Mutating a nanobody against a C2H2-type domain-containing protein

The target, a C2H2-type domain-containing protein from the Terrabacteria group (possibly just one domain of it), has this sequence: MCEHCRNIQTWRKFDALKDYLACIAYIQQLAEQGEFELMAEESTCSLEKVKTEDGWADEITAHTVRCKHCGQIFTCVINTWRGSGHFKKGKG

The binder is a nanobody (VHH) that starts as: QWQLVESGGGLVQAGGSLRLSCTASGFTSDIYLTGWYRQTAGNEREWVAFIPINGPPNYADSVKGRFTISRDNAKNTVYLQMNSLKPEDTAVYYCATYAVEDYGYYTLEKYWGQGTPVTVSS

Residues are numbered sequentially along each chain, not by an antibody scheme. The site centres on a helical stretch of the target, where Leu21, Ala22, Ala25 and Tyr26 offer a largely nonpolar surface and Gln28, Gln29, Glu32 and Gln33 a polar one. Target loops around Gln9 and Lys51 flank it.

The nanobody uses its three binding loops, the CDRs. Its Tyr32 and Leu33 (CDR1), Phe50 and Pro52 (CDR2), and Tyr98 and Leu108 (CDR3) lie against the helix, joined by framework residues Tyr37 and Trp47. Its CDR3 residues Gly104 to Tyr106 follow the target's Lys51 loop. All structures here are computed, and every effect on binding comes from a calculated interface score rather than a measurement.

1. With L33W and G104N, predicted binding is greatly reduced relative to the start. The binder's Leu33 rests against target Ala25, Tyr26 and Gln29, and its Gly104 pairs backbone to backbone with target Glu53. The candidate cannot be placed reliably, so its new contacts are unknown. Tryptophan may crowd the helix, or asparagine may disturb the loop. The start remains the best design so far.

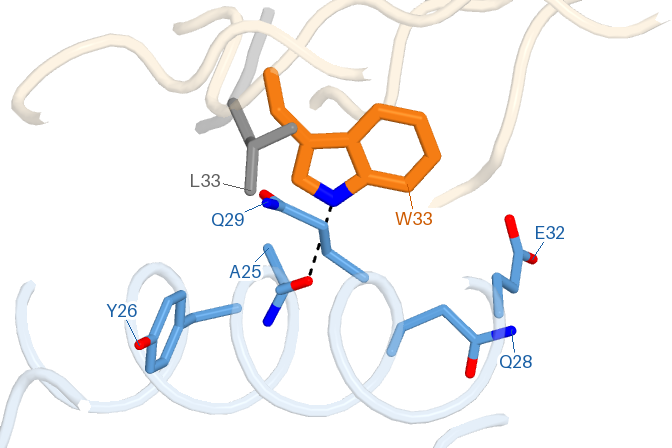
L33W near target Ala25, Tyr26 and Gln29, with the old side chain gray, the new one orange and target residues blue. Here and below, any dashes link polar atoms that lie close in one sampled model; the text follows the consensus of the predictions, so the two can differ.

2. Y98R and E101K are predicted to improve binding. In CDR3, Tyr98 hydrogen-bonds to target Glu32, whereas Arg98 forms a salt bridge with it, hydrogen-bonds to Gln29 and reaches Ala25. A long, positive side chain plausibly suits this patch of acid and amides. Binder position 101 has no persistent contact before or after, though its charge reversal could still contribute. The binder's Tyr106 loses a backbone hydrogen bond to target Lys51. Both mutations are carried forward.

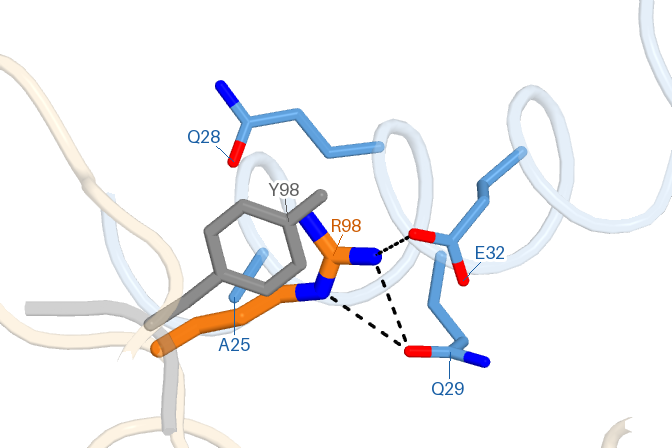
Y98R with target Ala25, Gln28, Gln29 and Glu32.

3. The candidate with D30Y, F50S and N54L is far inferior by the score, and is dropped. The binder gives up Asp30's salt bridge to target Lys18, Phe50's packing along the helix and Asn54's hydrogen bond to target Asp19. It settles in another pose, with Tyr30 and Leu54 along target Asp58 to Ile60, perhaps because several supports vanish together.

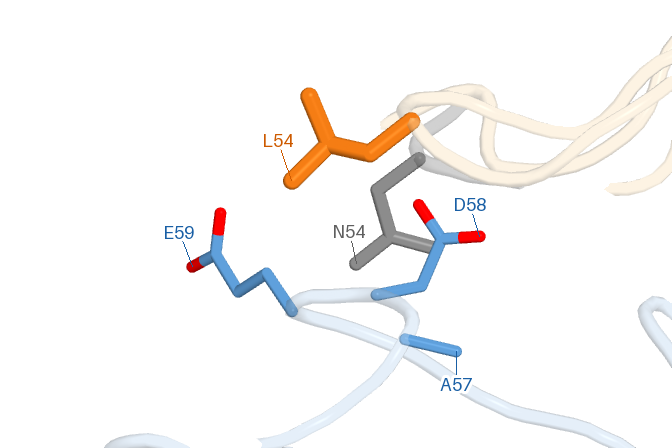
N54L near target Ala57, Asp58 and Glu59, with the old binder laid onto the new pose.

4. L33H together with P52W is predicted to be very harmful. In the best design so far, Leu33 meets target Ala25 and Gln29, while Pro52 only grazes target Gln9 and Tyr26. No dependable pose emerges for the candidate, so a poor fit of the aromatic rings is only a guess. Neither is kept.

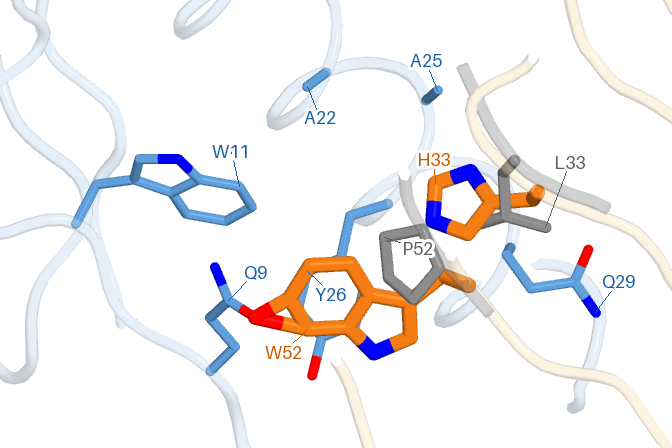
L33H and P52W with target Gln9, Ala25, Tyr26 and Gln29.

5. F50D and L108T sharply reduce predicted binding and are discarded. The binder's Asp50 hydrogen-bonds to target Gln29 and Gln33 but lacks the phenyl ring's contacts with Tyr26 and Leu30. Its Thr108 trades leucine's contact with target Ile24 for a hydrogen bond to Gln28. The new bonds may not repay the cost of stripping water from polar groups, especially a carboxylate.

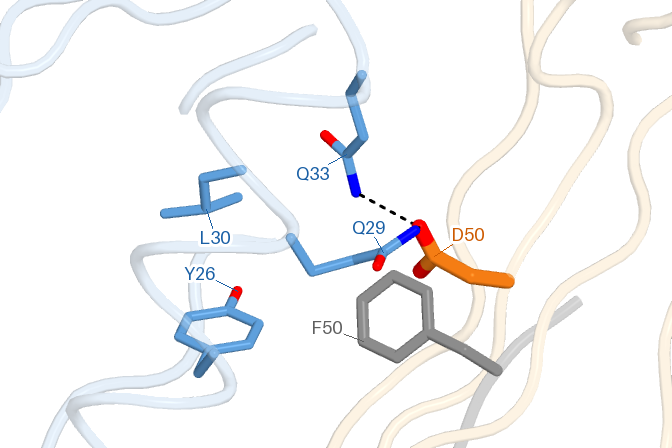
F50D with target Tyr26, Gln29, Leu30 and Gln33.

6. With Y32L and G104A, predicted binding is improved. In CDR1, Leu32 keeps tyrosine's contacts with target Leu21 and Ala22 and touches Ala25 instead of Lys18, which looks like a good match of aliphatic surfaces. The binder's Ala104, like the glycine, only brushes the target. Elsewhere, binder Asp30, Tyr103 and Tyr105 gain packing against target Lys18, Leu21 and Lys51, respectively. This becomes the best design so far.

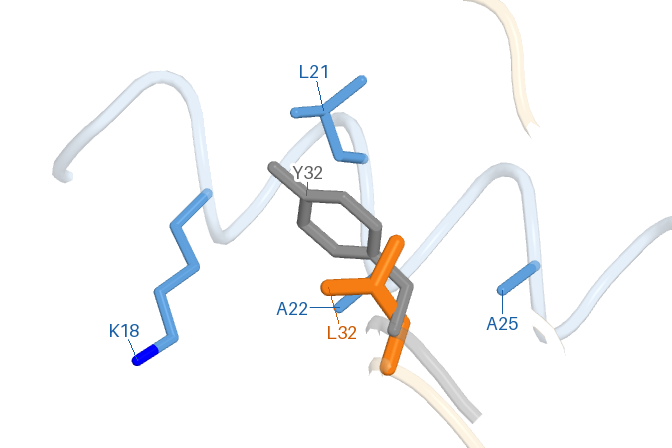
Y32L with target Lys18, Leu21, Ala22 and Ala25.

7. N54G and R98T are predicted to impair binding. The binder's Thr98 still touches target Ala25 but lacks arginine's salt bridge to Glu32 and hydrogen bond to Gln29, presumably because it is too short. In CDR2, Gly54 loses the backbone hydrogen bond that Asn54 now makes to target Gln9. Either loss could matter, and both mutations are dropped.

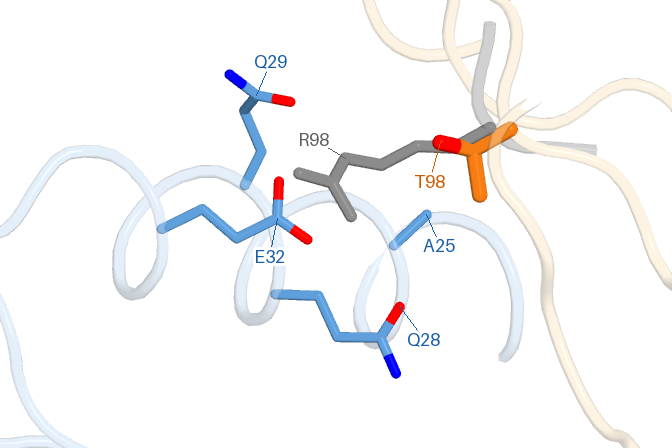
R98T with target Ala25, Gln28, Gln29 and Glu32.

8. D30L with F50Y is far inferior by the score. The nanobody shifts pose: its residue 30 leaves target Lys18, and its residue 50 leaves the helix for target Ala40 and Glu41. Tyrosine adds only a hydroxyl, which may be awkward in the original site, but removing the acid beside Lys18 is another possible cause. The candidate is set aside.

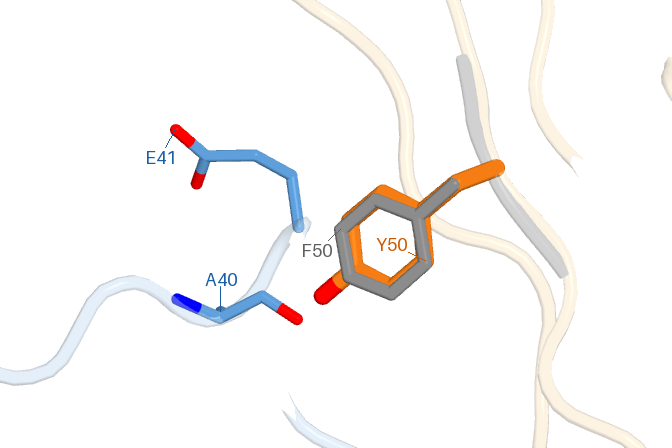
F50Y near target Ala40 and Glu41, with the old binder superimposed on the new pose.

9. Combining L32W, I53M and G55K greatly reduces predicted binding, so none is retained. The binder's Trp32 touches the same target residues as leucine, its Met53 remains marginal, and its Lys55 extends along target Asn7 to Gln9. Meanwhile, binder Asp30, Tyr103 and Tyr105 lose the packing gained in candidate 6. The bulky indole may hold its neighbours away from the target.

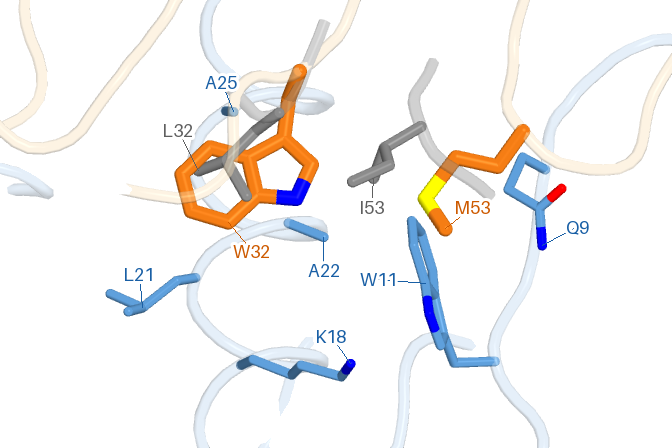
L32W and I53M with target Gln9, Trp11, Leu21, Ala22 and Ala25.

10. D30G, G55R and Y105F are predicted to be harmful. The binder's Gly30 loses touch with target Lys18, and its residue 105 leaves the Lys51 loop for target His86. In this altered pose, binder Arg55 forms a salt bridge with target Asp58, where glycine only skimmed Gln9. The new contacts apparently fail to replace the old, and the best design so far stands.

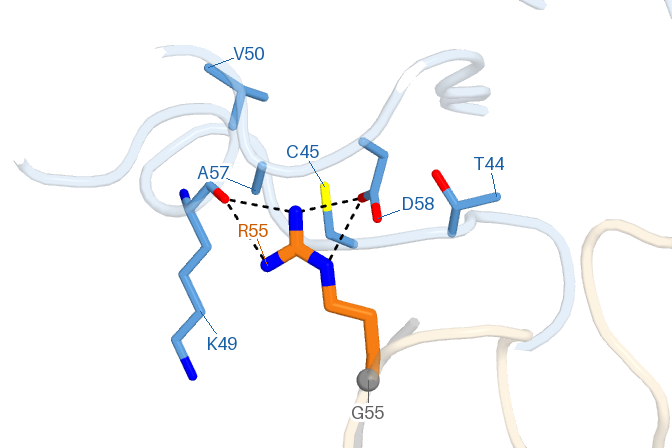
G55R near target Cys45, Lys49 and Asp58, with the old binder laid onto the new pose.

11. With N54G, R98T and A104S, predicted binding is reduced. As in candidate 7, the binder loses Arg98's salt bridge to target Glu32 and Asn54's backbone bond to target Gln9. Its Ser104 makes only glancing contact with target Lys51 to Glu53, so the added hydroxyl brings no rescue. All three are discarded.

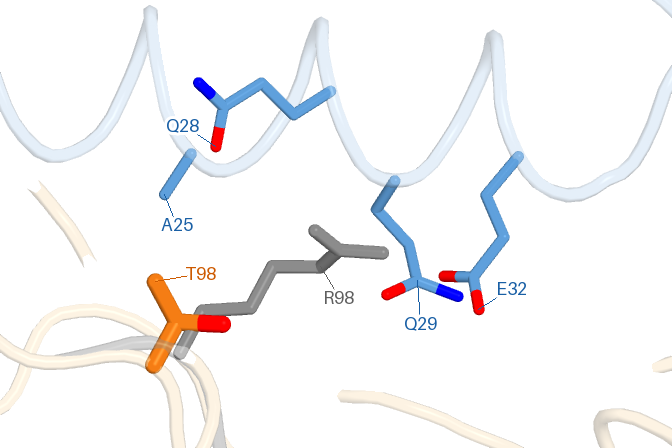
R98T beside target Ala25, Gln28, Gln29 and Glu32.

12. L33D and N54D are predicted to impair binding severely and are not kept. The binder's Asp33 scarcely reaches the helix that leucine lies against, and its Asp54, no longer bonded to target Gln9, sits near target Asp19. A charge facing a largely nonpolar surface and repulsion between acids are both likely penalties.

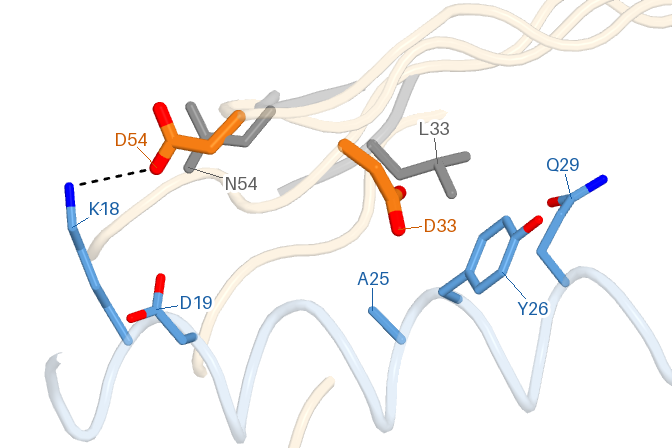
N54D and L33D with target Asp19, Ala25, Tyr26 and Gln29.

13. The pair R98H and Y106F is inferior by the score. The binder's His98 touches target Ala25 and Gln29 but, being shorter and mostly neutral, does not reproduce arginine's polar bonds. Its Phe106 stays among target Leu17, Leu21, Lys51 and Trp56, exchanging Tyr20 for Val50. The lost salt bridge seems the likelier cause, although neither mutation is tested alone. Both are dropped.

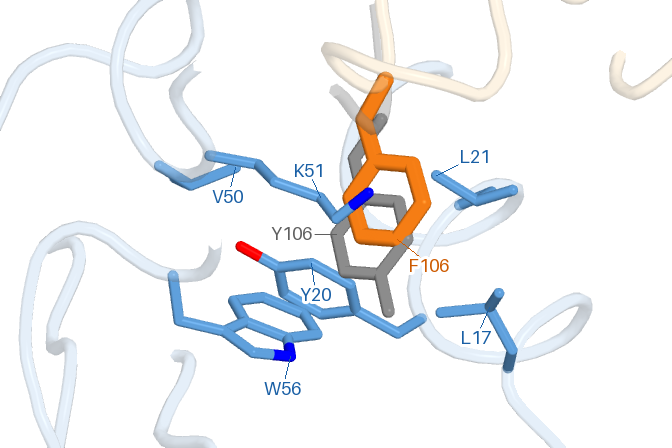
Y106F with target Leu17, Tyr20, Leu21, Val50, Lys51 and Trp56.

14. With F50T and Y106F, predicted binding is strongly reduced, and the candidate is set aside. The pose changes, taking binder Thr50 from the helix to target Glu41, and binder Phe106 to target Ile60, Val77 and Asn79. Since Phe106 stays in place in candidate 13, suspicion falls more on the small, branched threonine.

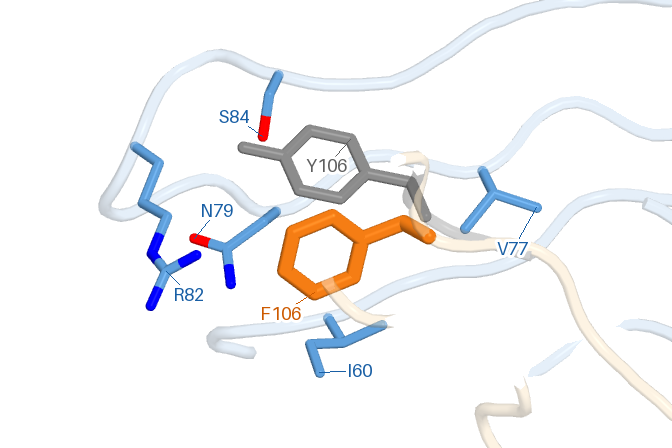
Y106F near target Ile60, Val77 and Asn79, with the old binder superimposed on the new pose.

15. P56T and L108W are predicted to be very harmful. The binder's Thr56 gains a backbone hydrogen bond to target Gln9, and its Trp108 keeps target Ile24 while trading Ala25 for Gln28 and Leu47. However, binder Leu33 loses target Ala25, and binder Tyr37 loses target Glu32. The large ring may wedge the surfaces apart. Neither mutation is retained.

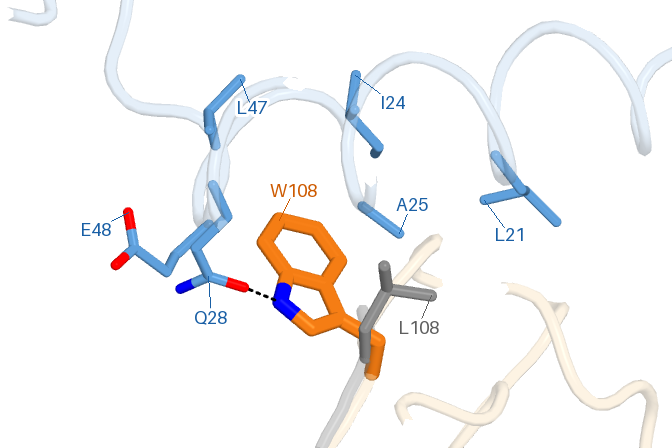
L108W with target Ile24, Ala25, Gln28 and Leu47.

16. L33I, R98F and Y106F reduce predicted binding and are discarded. The binder's Ile33 keeps leucine's contacts and adds target Tyr26, while its Phe106 sits as in candidate 13. Its Phe98 lies against target Gln28, Gln29 and Glu32 but cannot form a salt bridge, and its Tyr37 also loses Glu32. That acid is probably left short of polar partners.

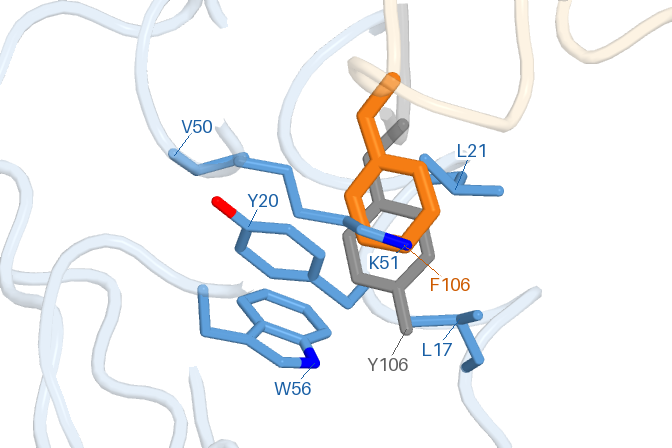
Y106F among target Leu17, Tyr20, Leu21, Val50, Lys51 and Trp56.

17. The candidate with L33F and F50S is far inferior by the score. It replaces binder residues that both rest on target Gln29, and it yields no trustworthy pose to explain the result. Extra bulk at 33 and lost packing at 50 are both plausible. The best design so far is unchanged.

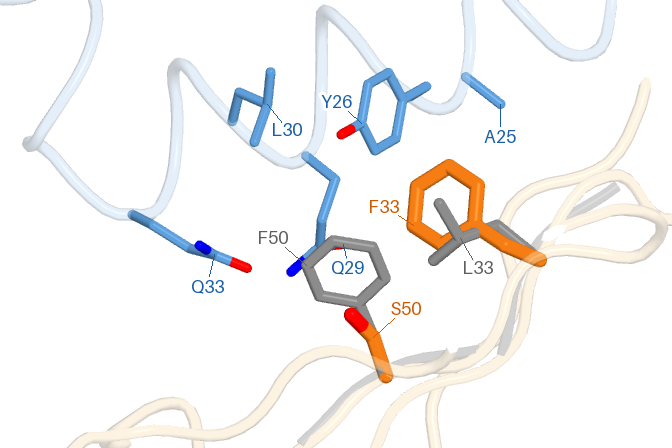
L33F and F50S near target Ala25, Tyr26, Gln29 and Gln33, with the candidate laid onto the earlier design's pose.

18. F50N, P52L and L108V are predicted to improve binding, and all are kept. The binder's Asn50 retains only Gln29 of phenylalanine's target partners, but its Leu52 spans target Tyr26 and Gln9, and its Leu33 regains Tyr26. Its Val108 keeps target Ile24 and Ala25 and adds packing and a backbone hydrogen bond to Gln28, which binder Arg98 now also bonds. These gains may outweigh the missing ring and binder Asn54's lost bond to Gln9, but no single mutation can be credited.

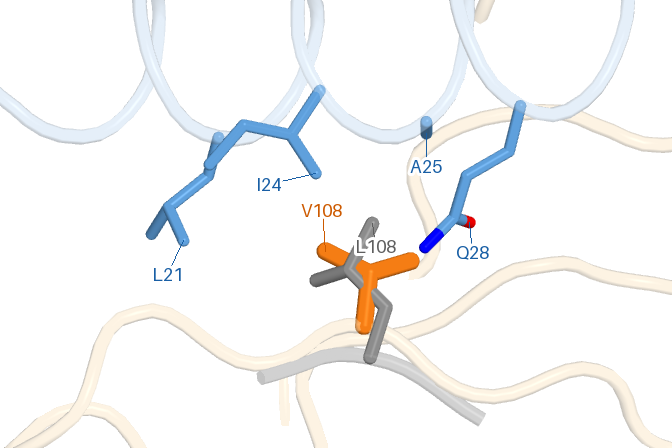
L108V with target Leu21, Ile24, Ala25 and Gln28.

The best design overall is candidate 18, which carries Y32L, F50N, P52L, Y98R, E101K, G104A and L108V. Its predicted binding is greatly improved over the start, and its interface is modelled with confidence.

Its sequence is: QWQLVESGGGLVQAGGSLRLSCTASGFTSDILLTGWYRQTAGNEREWVANILINGPPNYADSVKGRFTISRDNAKNTVYLQMNSLKPEDTAVYYCATRAVKDYAYYTVEKYWGQGTPVTVSS

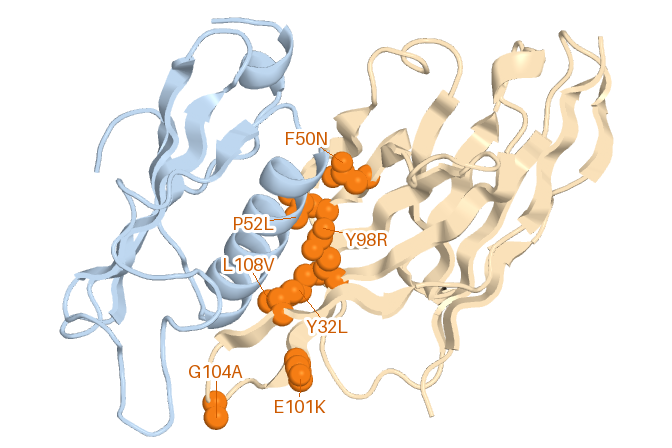
The final complex, with the target pale blue, the binder pale orange and side chains that differ from the start as orange spheres.

What this target wants has to be inferred from mutations made in groups. Against the nonpolar part of its helix, the predictions favor moderately sized aliphatic side chains: binder Leu32 on target Leu21, Ala22 and Ala25, binder Leu33 and Leu52 on target Tyr26, and binder Val108 on target Ile24 and Ala25. At the polar end, they favor a long, positive hydrogen-bond donor at binder position 98. Arginine there engages target Gln28, Gln29 and Glu32, supported at Glu32 by binder Tyr37 and Lys110. The favored design also keeps Asp30 beside target Lys18, and the aromatic Tyr105 and Tyr106 against the target's Lys51 loop.

The predictions disfavor candidates with tryptophan at binder position 32, 52 or 108, a ring or an acid at 33, an acid at 54 near target Asp19, or a replacement for Arg98. Binder position 50 follows no simple rule: phenylalanine and asparagine both appear in favored designs, whereas serine, threonine, aspartate and tyrosine appear only in far inferior ones. Throughout, the predictions favor adding contacts within the existing pose over trading the hold on the helix for contacts elsewhere.